Our starting design is an antibody Fv, modelled against the N-terminal region of TsaE, a tRNA threonylcarbamoyladenosine biosynthesis protein from an unclassified member of the Mycoplasmatales. Every structure and outcome we discuss is computed, and none rests on a binding measurement. Residues are numbered sequentially along each chain, not by an antibody scheme.

Here is the target: MLPNQSFVIKNLTDLENLADFILPYLQPDIFLLLQGELGTGKTTFTQIIAKKLGIKQTVNSPTFTILQQYKIRNNYYLNHFDFFRLTSQDNLSVFEELTINNLNVIEWPEKNPQFWQNKEHICLTFKLQFFQEKELRLVEVKWNN

And here is the starting design: VH: EVQLVESGGGLVQPKGSLKLSCAASGFTFSNYYMNWVRQAPGKGLEWVARIRSEIHGYVTYYADSVKDRFTISRDDSQSMLYLQMNNLKTEDTAMYYCVRFRKYYWGQGTSVTVSS VL: DIQMTQSPASLSASVGETVTITCRASGNLYGGVAWFQQKQGKSPQLLVYNTGPGRDGVPSRFSGSGSGTQYSLKINSLQPEDFGSYYCQHNSLSSLTFGGGTKLEIK

Predicted structure:
């Protein structure tokens, strides 16, 4: 298990470098969890991951539909979940079979922890910070088995 | 228990060929990037090649020292990793290890000697 | 194309001493380094990361530190079983990059 790390993101290139670092660890049945406030870069990061997987479709957060699937190759998908509208009381069992043997990315994962908390996951937390009047993004990476 | 067992090493003449195999067990092989790493006698570790998992497109990467001579491949249905080595040189003499990316499981190695 | 320079190449020390092995990269390492131990005649094994534990069962006398381009492995109170070679390693998208290695001999 890799130790937790923080990355300073100043521009899009830094975010692409972070995606390059994360991508080899993103495997079927491991959930990539994206936490952070609106506008901190979660969906942009998902778009970068999708592009690096060869996905040509425009990637948008599925806030209302909960899940949007994007075909990678053969019968493999990138599953983009957005839990923004959910609570911990919502039952997501209908989606569980769809996660198997696919890459799974969840925005707002804290809204429904039972879906992922007992499964392998990587959690990125996007934060805005200011240093000497400049806006910086800090991305904290936590590795869970 | 994760196990990686290499085979196919041996003595070969320069410009010859060998195919190394690595049998994997104890994990879902198709989900993992796999690597070959070598170690010349008395020397350090040198990465040789990587192949991504199927979902990442089986993309392959090679060290400059082996590019265009070595081919990494995999058979996910048999949980096998391969290294086809062509146009071998004396500097390719090494112990060759099969290495699973993530948590870094290593096989025991298979020895390759390239000598006239 | 990140290069990693590990030092020293060899080191002799007595049981009970504390030693430090360093690894310097030509550029910042996203994700840092892993430290591997290789005993003679055996395959390498993950030891620790630069910021915490790696493999279960590794004694607390092993610790990694560092960030950016500079990393260290510290071994407190050397034991006879610590004899062997040590490598720093960085994982990139395409490859595993190793330092040149440090051979640790116990007097």
């Amino acid at each position: 298990m890799l130790p937790n790390q923080s990355f300073v993101i100043k521009n899009l290139t830094d975010l692409e470098n972070l995606a390059d670092f994360i991508l080899p660890y993103l495997q079927p049945d491991i959930f990539l969890l994206l936490q952070g406030e609106l506008g901190t870069g979660k969906t942009t990061f998902t778009q970068i991951i999708a592009k690096k997987l060869g996905i040509k479709q425009t990637v948008n957060s599925p806030t209302f539909t909960i899940l949007q699937q994007y075909k990678i190759r053969n019968n493999y998908y990138l599953n983009h979940f957005d839990f923004f509208r959910l609570t911990s009381q919502d039952n997501l069992s209908v989606f569980e079979e769809l996660t198997i043997n696919n890459l799974n990315v969840i925005e707002w994962p804290e809204k429904n922890p039972q879906f992922w908390q007992n499964k392998e996951h990587i959690c990125l937390t996007f934060k805005l910070q200011f240093f000497q009047e400049k806006e910086l993004r800090l991305v904290e990476v936590k590795w869970n088995n | 228990e994760v196990q990686l067992v290499e085979s196919g090493g041996g003595l070969v003449q320069p410009k010859g060929s060998l195919k190394l195999s690595c049998a994997a067990s104890g994990f879902t092989f198709s989900n993992y990037y796999m690597n070959w790493v070598r170690q010349a006698p008395g020397k350090g570790l040198e990465w040789v090649a990587r192949i991504r998992s199927e979902i990442h497109g089986y993309v392959t990467y090679y060290a400059d020292s082996v590019k265009d001579r070595f081919t990494i491949s995999r058979d996910d249905s048999q949980s096998m990793l391969y290294l086809q080595m062509n146009n071998l040189k004396t500097e390719d003499t090494a112990m060759y290890y099969c290495v699973r990316f993530r948590k870094y499981y290593w096989g025991q190695g298979t020895s390759v000697t390239v000598s006239s | 194309d990140i290069q990693m320079t590990q030092s020293p190449a060899s080191l002799s020390a007595s049981v009970g001493e504390t030693v430090t092995i360093t690894c310097r990269a030509s550029g910042n390492l996203y994700g840092g380094v892993a430290w591997f131990q290789q005993k003679q005649g055996k395959s390498p094994q993950l030891l620790v990361y630069n910021t915490g534990p790696g493999r279960d069962g590794v004694p607390s006398r092993f610790s990694g530190s560092g960030s950016g381009t500079q990393y260290s492995l510290k071994i407190n109170s050397l034991q006879p079983e610590d004899f062997g070679s040590y490598y720093c390693q960085h994982n990139s998208l395409s490859s595993l990059t190793f330092g040149g290695g440090t051979k640790l001999e116990i007097k």

The two chains straddle a helical stretch of the target that includes F21, P24 and Y25. Heavy-chain Y33, F101 and R102 gather around P24 and Y25, while CDR-H2 reaches toward the target's P28 and the segment from I72 to Y76. The light chain covers the target's first few residues, along with N17, D20 and F21. We compare each mutant with the parent, meaning the best design so far.

## Heavy-chain F101Y

We begin with heavy-chain F101Y, and predicted affinity falls sharply. In the parent, this CDR-H3 phenylalanine packs against the target's P24 and Y25. The mutant cannot be placed on the target with confidence, so we have no new contacts to inspect. Tyrosine adds only a hydroxyl, but that group needs room and a hydrogen-bond partner, and this spot may offer neither.

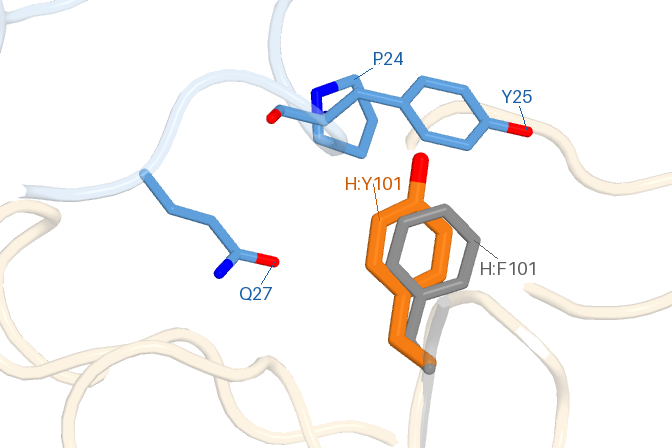
Heavy-chain F101Y is laid onto the parent's pose near target P24, Y25 and Q27, with the old side chain gray, the new one orange and target residues blue. Each close-up shows one of several predicted models, with close polar atoms joined by dashes; the text follows the consensus of the predictions, so the two can differ.

## Light-chain G31K

Light-chain G31K ranks far lower than the parent. The CDR-L1 glycine makes a backbone hydrogen bond to the target's Q5, whereas the lysine version has no reliable binding pose. Glycine lets a backbone approach closely and bend in unusual ways, and a side chain could interfere with either.

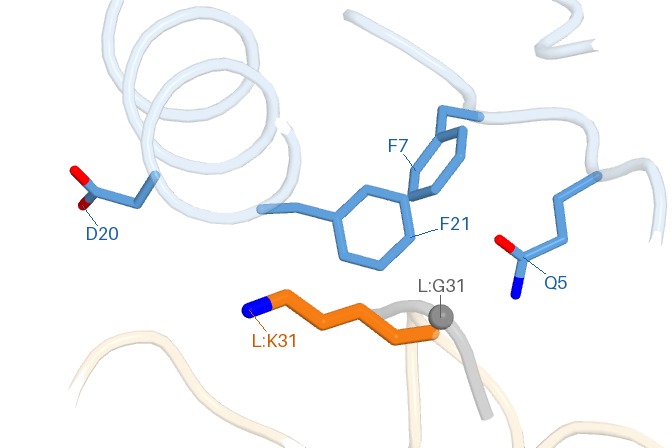
Light-chain G31K is shown with target Q5, F7, D20 and F21.

## Light-chain N91D

With light-chain N91D, in CDR-L3, predicted binding is greatly reduced. The asparagine only grazes the target's Y25, and the mutant's placement is uncertain. So slight a contact does not explain the loss. Perhaps a negative charge is costly in a sheltered position, or the amide helps to hold the loop in shape.

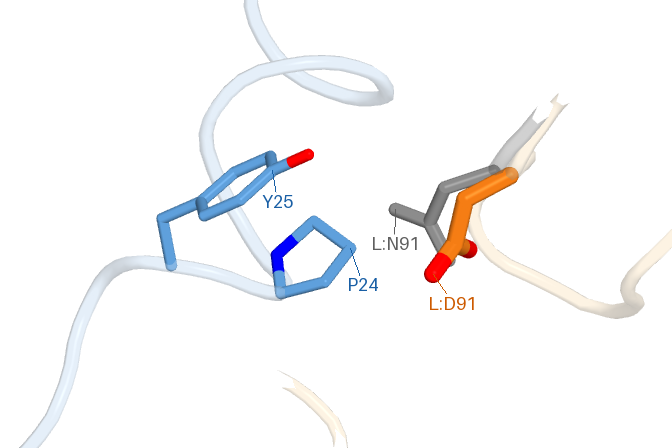
Light-chain N91D is overlaid on the parent's pose beside target P24 and Y25.

## Heavy-chain I55Y

Next is heavy-chain I55Y, and the modelled interface deteriorates badly. This CDR-H2 isoleucine nestles among the target's P28, I72, Y76, N102 and L103, while its backbone hydrogen-bonds to R73. With tyrosine, no convincing complex emerges. We can infer that this largely hydrophobic pocket fits a compact, branched side chain better than a long, rigid ring.

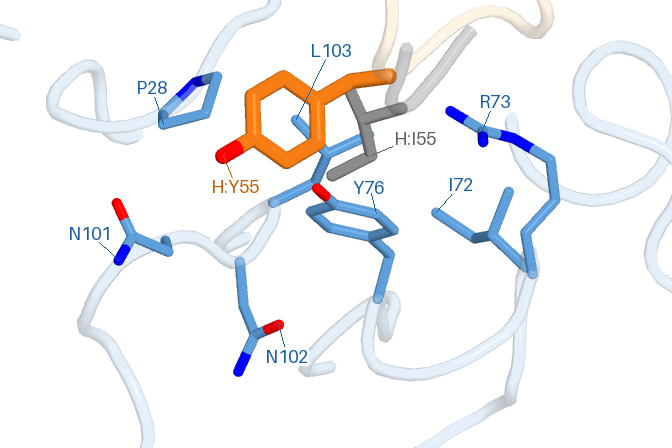
Heavy-chain I55Y appears among target P28, I72, R73, Y76 and L103.

## Light-chain Y30R

Light-chain Y30R is expected to hurt a great deal. The parent's CDR-L1 tyrosine lies against the target's F7, N17 and F21, and the arginine mutant finds no dependable pose. A flexible, charged side chain is probably a poor substitute for a ring on this partly aromatic surface.

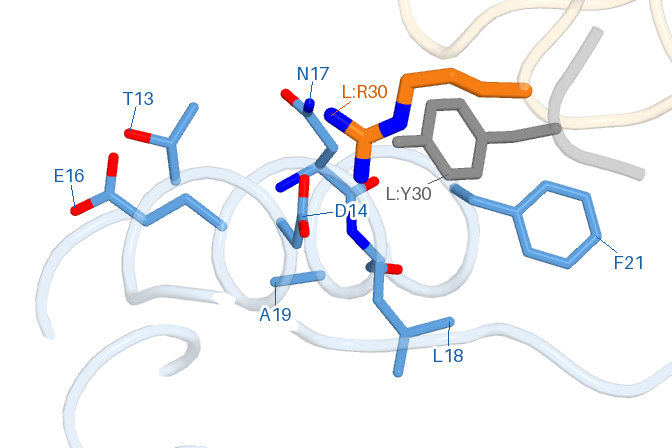
Light-chain Y30R is superimposed on the parent's pose near target F7, N17, L18 and F21.

## Light-chain Y49R

For light-chain Y49R, predicted affinity falls steeply. Y49 is a framework residue that rests on the target's L2 and P3, and with arginine the way the Fv sits becomes unclear. Those nonpolar neighbours offer little to a positive charge, which may be the difficulty.

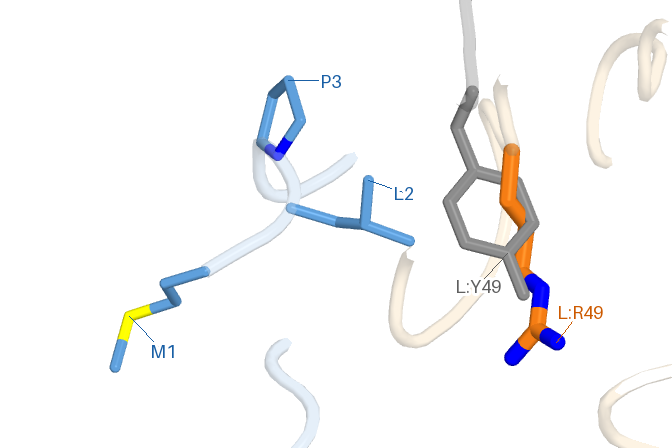
Light-chain Y49R is shown beside target M1, L2 and P3.

## Light-chain Y49I

At the same position, light-chain Y49I leaves predicted binding essentially unchanged. Isoleucine packs on the target's L2 and P3 as tyrosine does, suggesting that the ring is dispensable.

Elsewhere, heavy-chain S53 and H56 gain hydrogen bonds to the target's Q27, and heavy-chain N31 meets D29. Against that, heavy-chain R102 loses its salt bridge to E120, light-chain Y30 leaves F21, and light-chain T51 leaves P3. With no net gain, the starting design remains our parent.

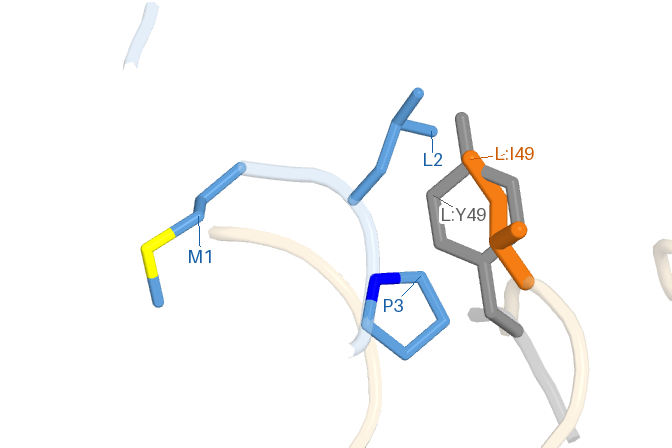
Light-chain Y49I is drawn with target M1, L2 and P3.

## Heavy-chain R102P

Now we take heavy-chain R102P, and the modelled interface improves. In CDR-H3, the arginine packs on the target's Y25 and forms a salt bridge with E120. Proline keeps the Y25 contact and adds P24, while neighbouring heavy-chain K103 takes over the salt bridge. Light-chain L93, meanwhile, loses its contact with P24.

Proline's compact ring plausibly suits these two target rings, and its restricted backbone may steady the loop without sacrificing the charge pairing. This mutant becomes the parent.

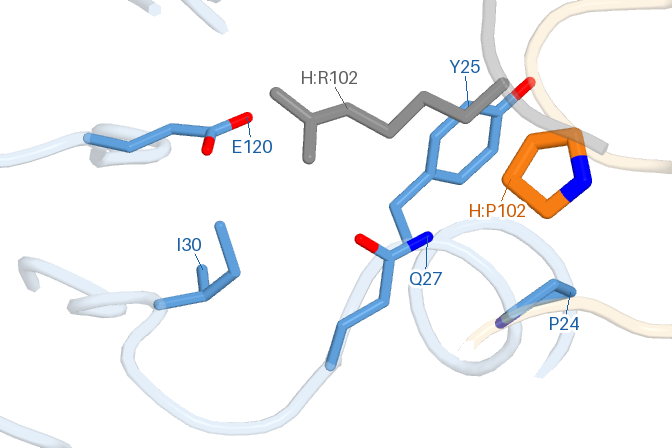
Heavy-chain R102P is shown with target P24, Y25 and E120.

## Light-chain G31S

On this new parent, light-chain G31S greatly reduces predicted binding. Here the glycine just brushes the target's Q5, F7 and F21, and serine leaves us without a trustworthy pose. Since small serine and long lysine both fare badly, the likely problem is having any side chain at all, whether through crowding or backbone strain.

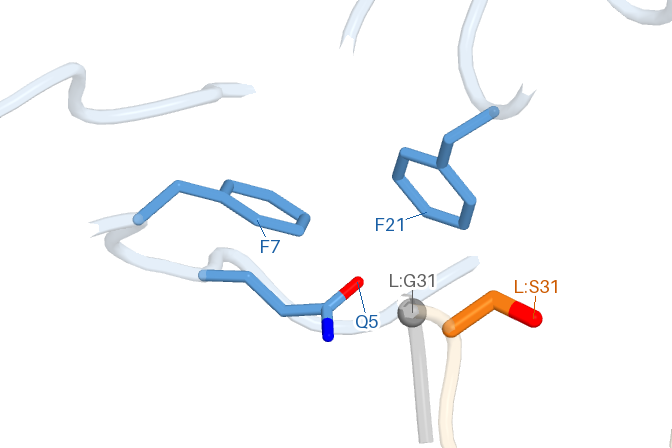
Light-chain G31S appears next to target Q5, F7 and F21.

## Light-chain T51S

Light-chain T51S ranks much lower. In the current parent, this CDR-L2 threonine touches the target's Q5, while the serine mutant has no well-defined position on the target. The change removes only a methyl group. That group might support packing or loop shape, but the contacts do not account for so large an effect.

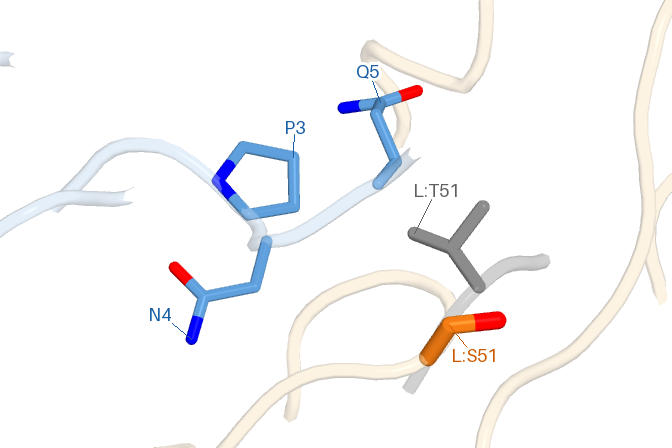
Light-chain T51S is drawn beside target P3, N4 and Q5.

## Light-chain Y30L

With light-chain Y30L, predicted affinity falls a long way. The tyrosine in this parent packs on the target's N17, and leucine reaches F7, N17 and L18. Notice that touching more residues need not make a better design, and the contacts alone cannot explain this outcome. Taken with the arginine mutant, it suggests that tyrosine's flat ring or its hydroxyl matters here.

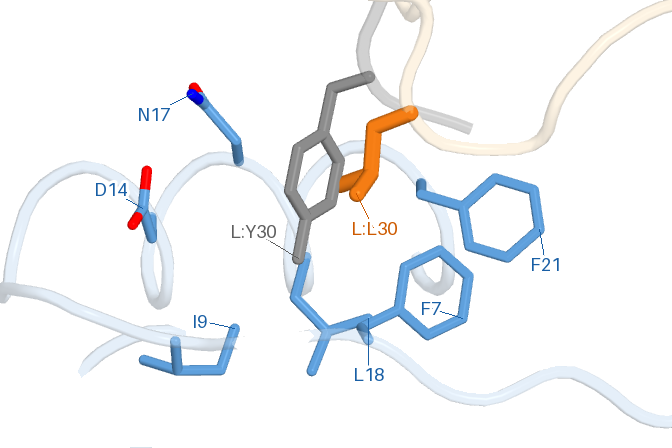
Light-chain Y30L is shown among target F7, N17, L18 and F21.

## Heavy-chain Y33N

Heavy-chain Y33N, in CDR-H1, is expected to hurt severely. Tyrosine packs against the target's P24, and with asparagine the complex cannot be modelled reliably. Aromatic faces pair well with proline rings, and a short polar amide probably cannot supply the same cover.

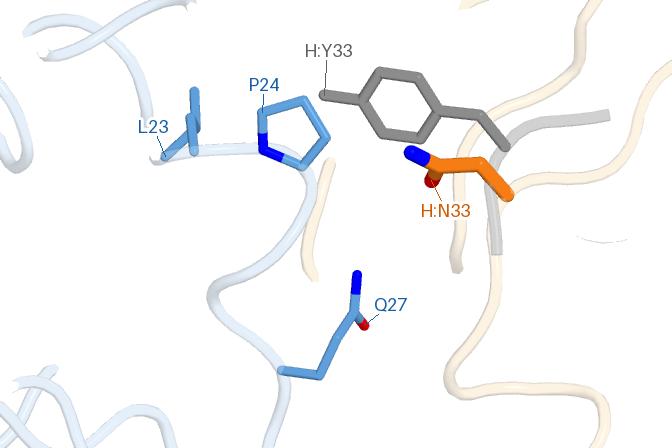
Heavy-chain Y33N appears with target L23, P24 and Q27.

## Light-chain Y49A

Light-chain Y49A ranks about level with the parent. Where tyrosine packs on the target's L2 and P3, alanine makes only glancing contact with P3, and elsewhere light-chain L93 regains P24. Both alanine and isoleucine are tolerated, so the arginine result more likely reflects an unwelcome charged side chain than lost packing. We keep the parent, with its tyrosine.

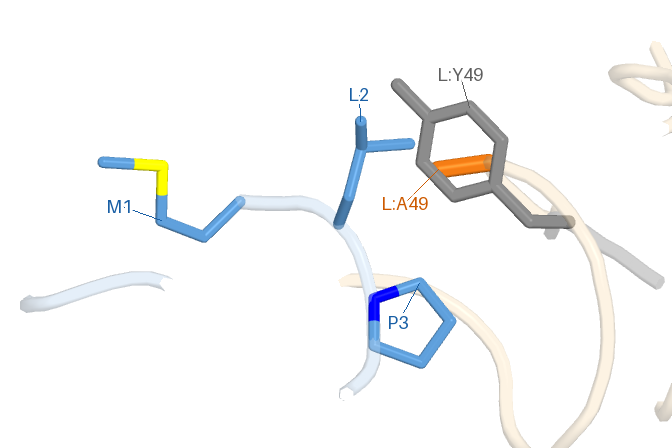
Light-chain Y49A is shown near target M1, L2 and P3, with the parent laid onto the mutant's pose.

## Heavy-chain P102I

When we make heavy-chain P102I, the modelled interface deteriorates markedly. Proline contacts the target's P24 and Y25, but isoleucine holds only Y25, although light-chain L93 picks up P24. Hydrophobicity alone is evidently not enough. Neither arginine nor isoleucine packs on P24 or restrains the backbone as proline does, and either difference could explain proline's advantage.

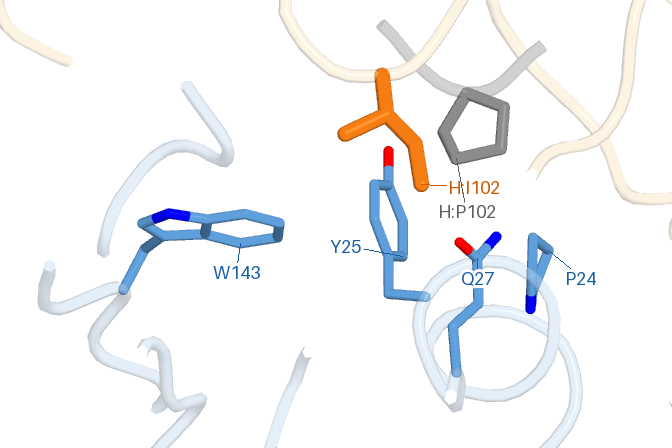
Heavy-chain P102I is drawn with target P24, Y25 and Q27.

## Heavy-chain H56Y

With heavy-chain H56Y, predicted affinity rises. The parent's CDR-H2 histidine packs on the target's L23 and hydrogen-bonds to the backbone of L23 and L26. Tyrosine preserves those interactions and extends its packing to L26, Q27 and L53. Elsewhere, heavy-chain S53 gains a hydrogen bond to Q27 and light-chain Y49 reaches M1, while light-chain T51 leaves Q5.

The larger ring appears to fill a leucine-lined patch while still satisfying the target's backbone. We carry this change forward.

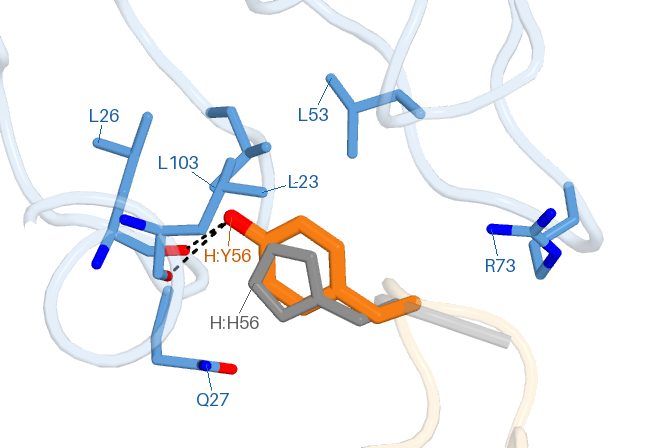
Heavy-chain H56Y is shown among target L23, L26, Q27 and L53.

## What this target wants

The best design combines heavy-chain R102P/H56Y with the original light chain. It ranks far higher than the start, and its interface is predicted with confidence.

Here is its sequence: VH: EVQLVESGGGLVQPKGSLKLSCAASGFTFSNYYMNWVRQAPGKGLEWVARIRSEIYGYVTYYADSVKDRFTISRDDSQSMLYLQMNNLKTEDTAMYYCVRFPKYYWGQGTSVTVSS VL: DIQMTQSPASLSASVGETVTITCRASGNLYGGVAWFQQKQGKSPQLLVYNTGPGRDGVPSRFSGSGSGTQYSLKINSLQPEDFGSYYCQHNSLSSLTFGGGTKLEIK

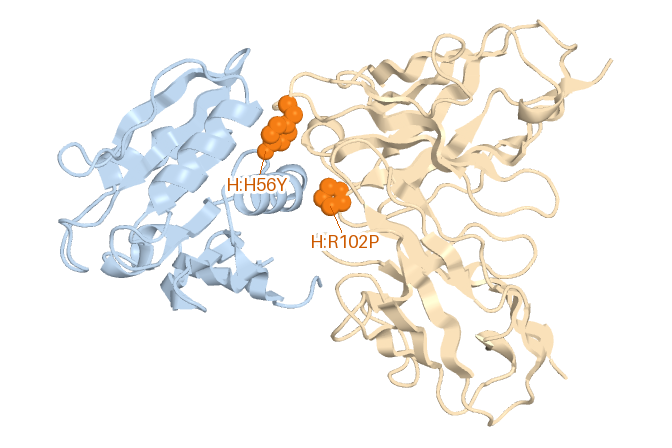
The whole final complex has the target in pale blue and the binder in pale orange, with the changed side chains, heavy-chain Y56 and P102, as orange spheres.

At the centre, the predictions favor rings around the target's P24 and Y25: tyrosine at heavy-chain 33, phenylalanine at 101 and proline at 102, with K103 pairing with the target's E120. In CDR-H2, they favor compact isoleucine at 55, between the target's P28, I72, Y76 and L103, and tyrosine at 56, joining leucine packing to backbone hydrogen bonds. Heavy-chain S53 and E54 add hydrogen bonds in the model, though neither is tested by a change.

On the light chain, the predictions favor keeping G31, T51, N91 and Y30, which in the final model packs on the target's F7, N17, L18 and F21 and hydrogen-bonds to the backbone of D14. Light-chain 49 is more forgiving, accepting tyrosine, isoleucine or alanine.

They argue against the charges tried at light-chain 30, 31, 49 and 91, against tyrosine at heavy-chain 55 or 101, and against giving up the rings at light-chain 30 or heavy-chain 33 and 102. Above all, they favor a close fit of shape, since even one hydroxyl added or one methyl removed can sharply reduce predicted binding.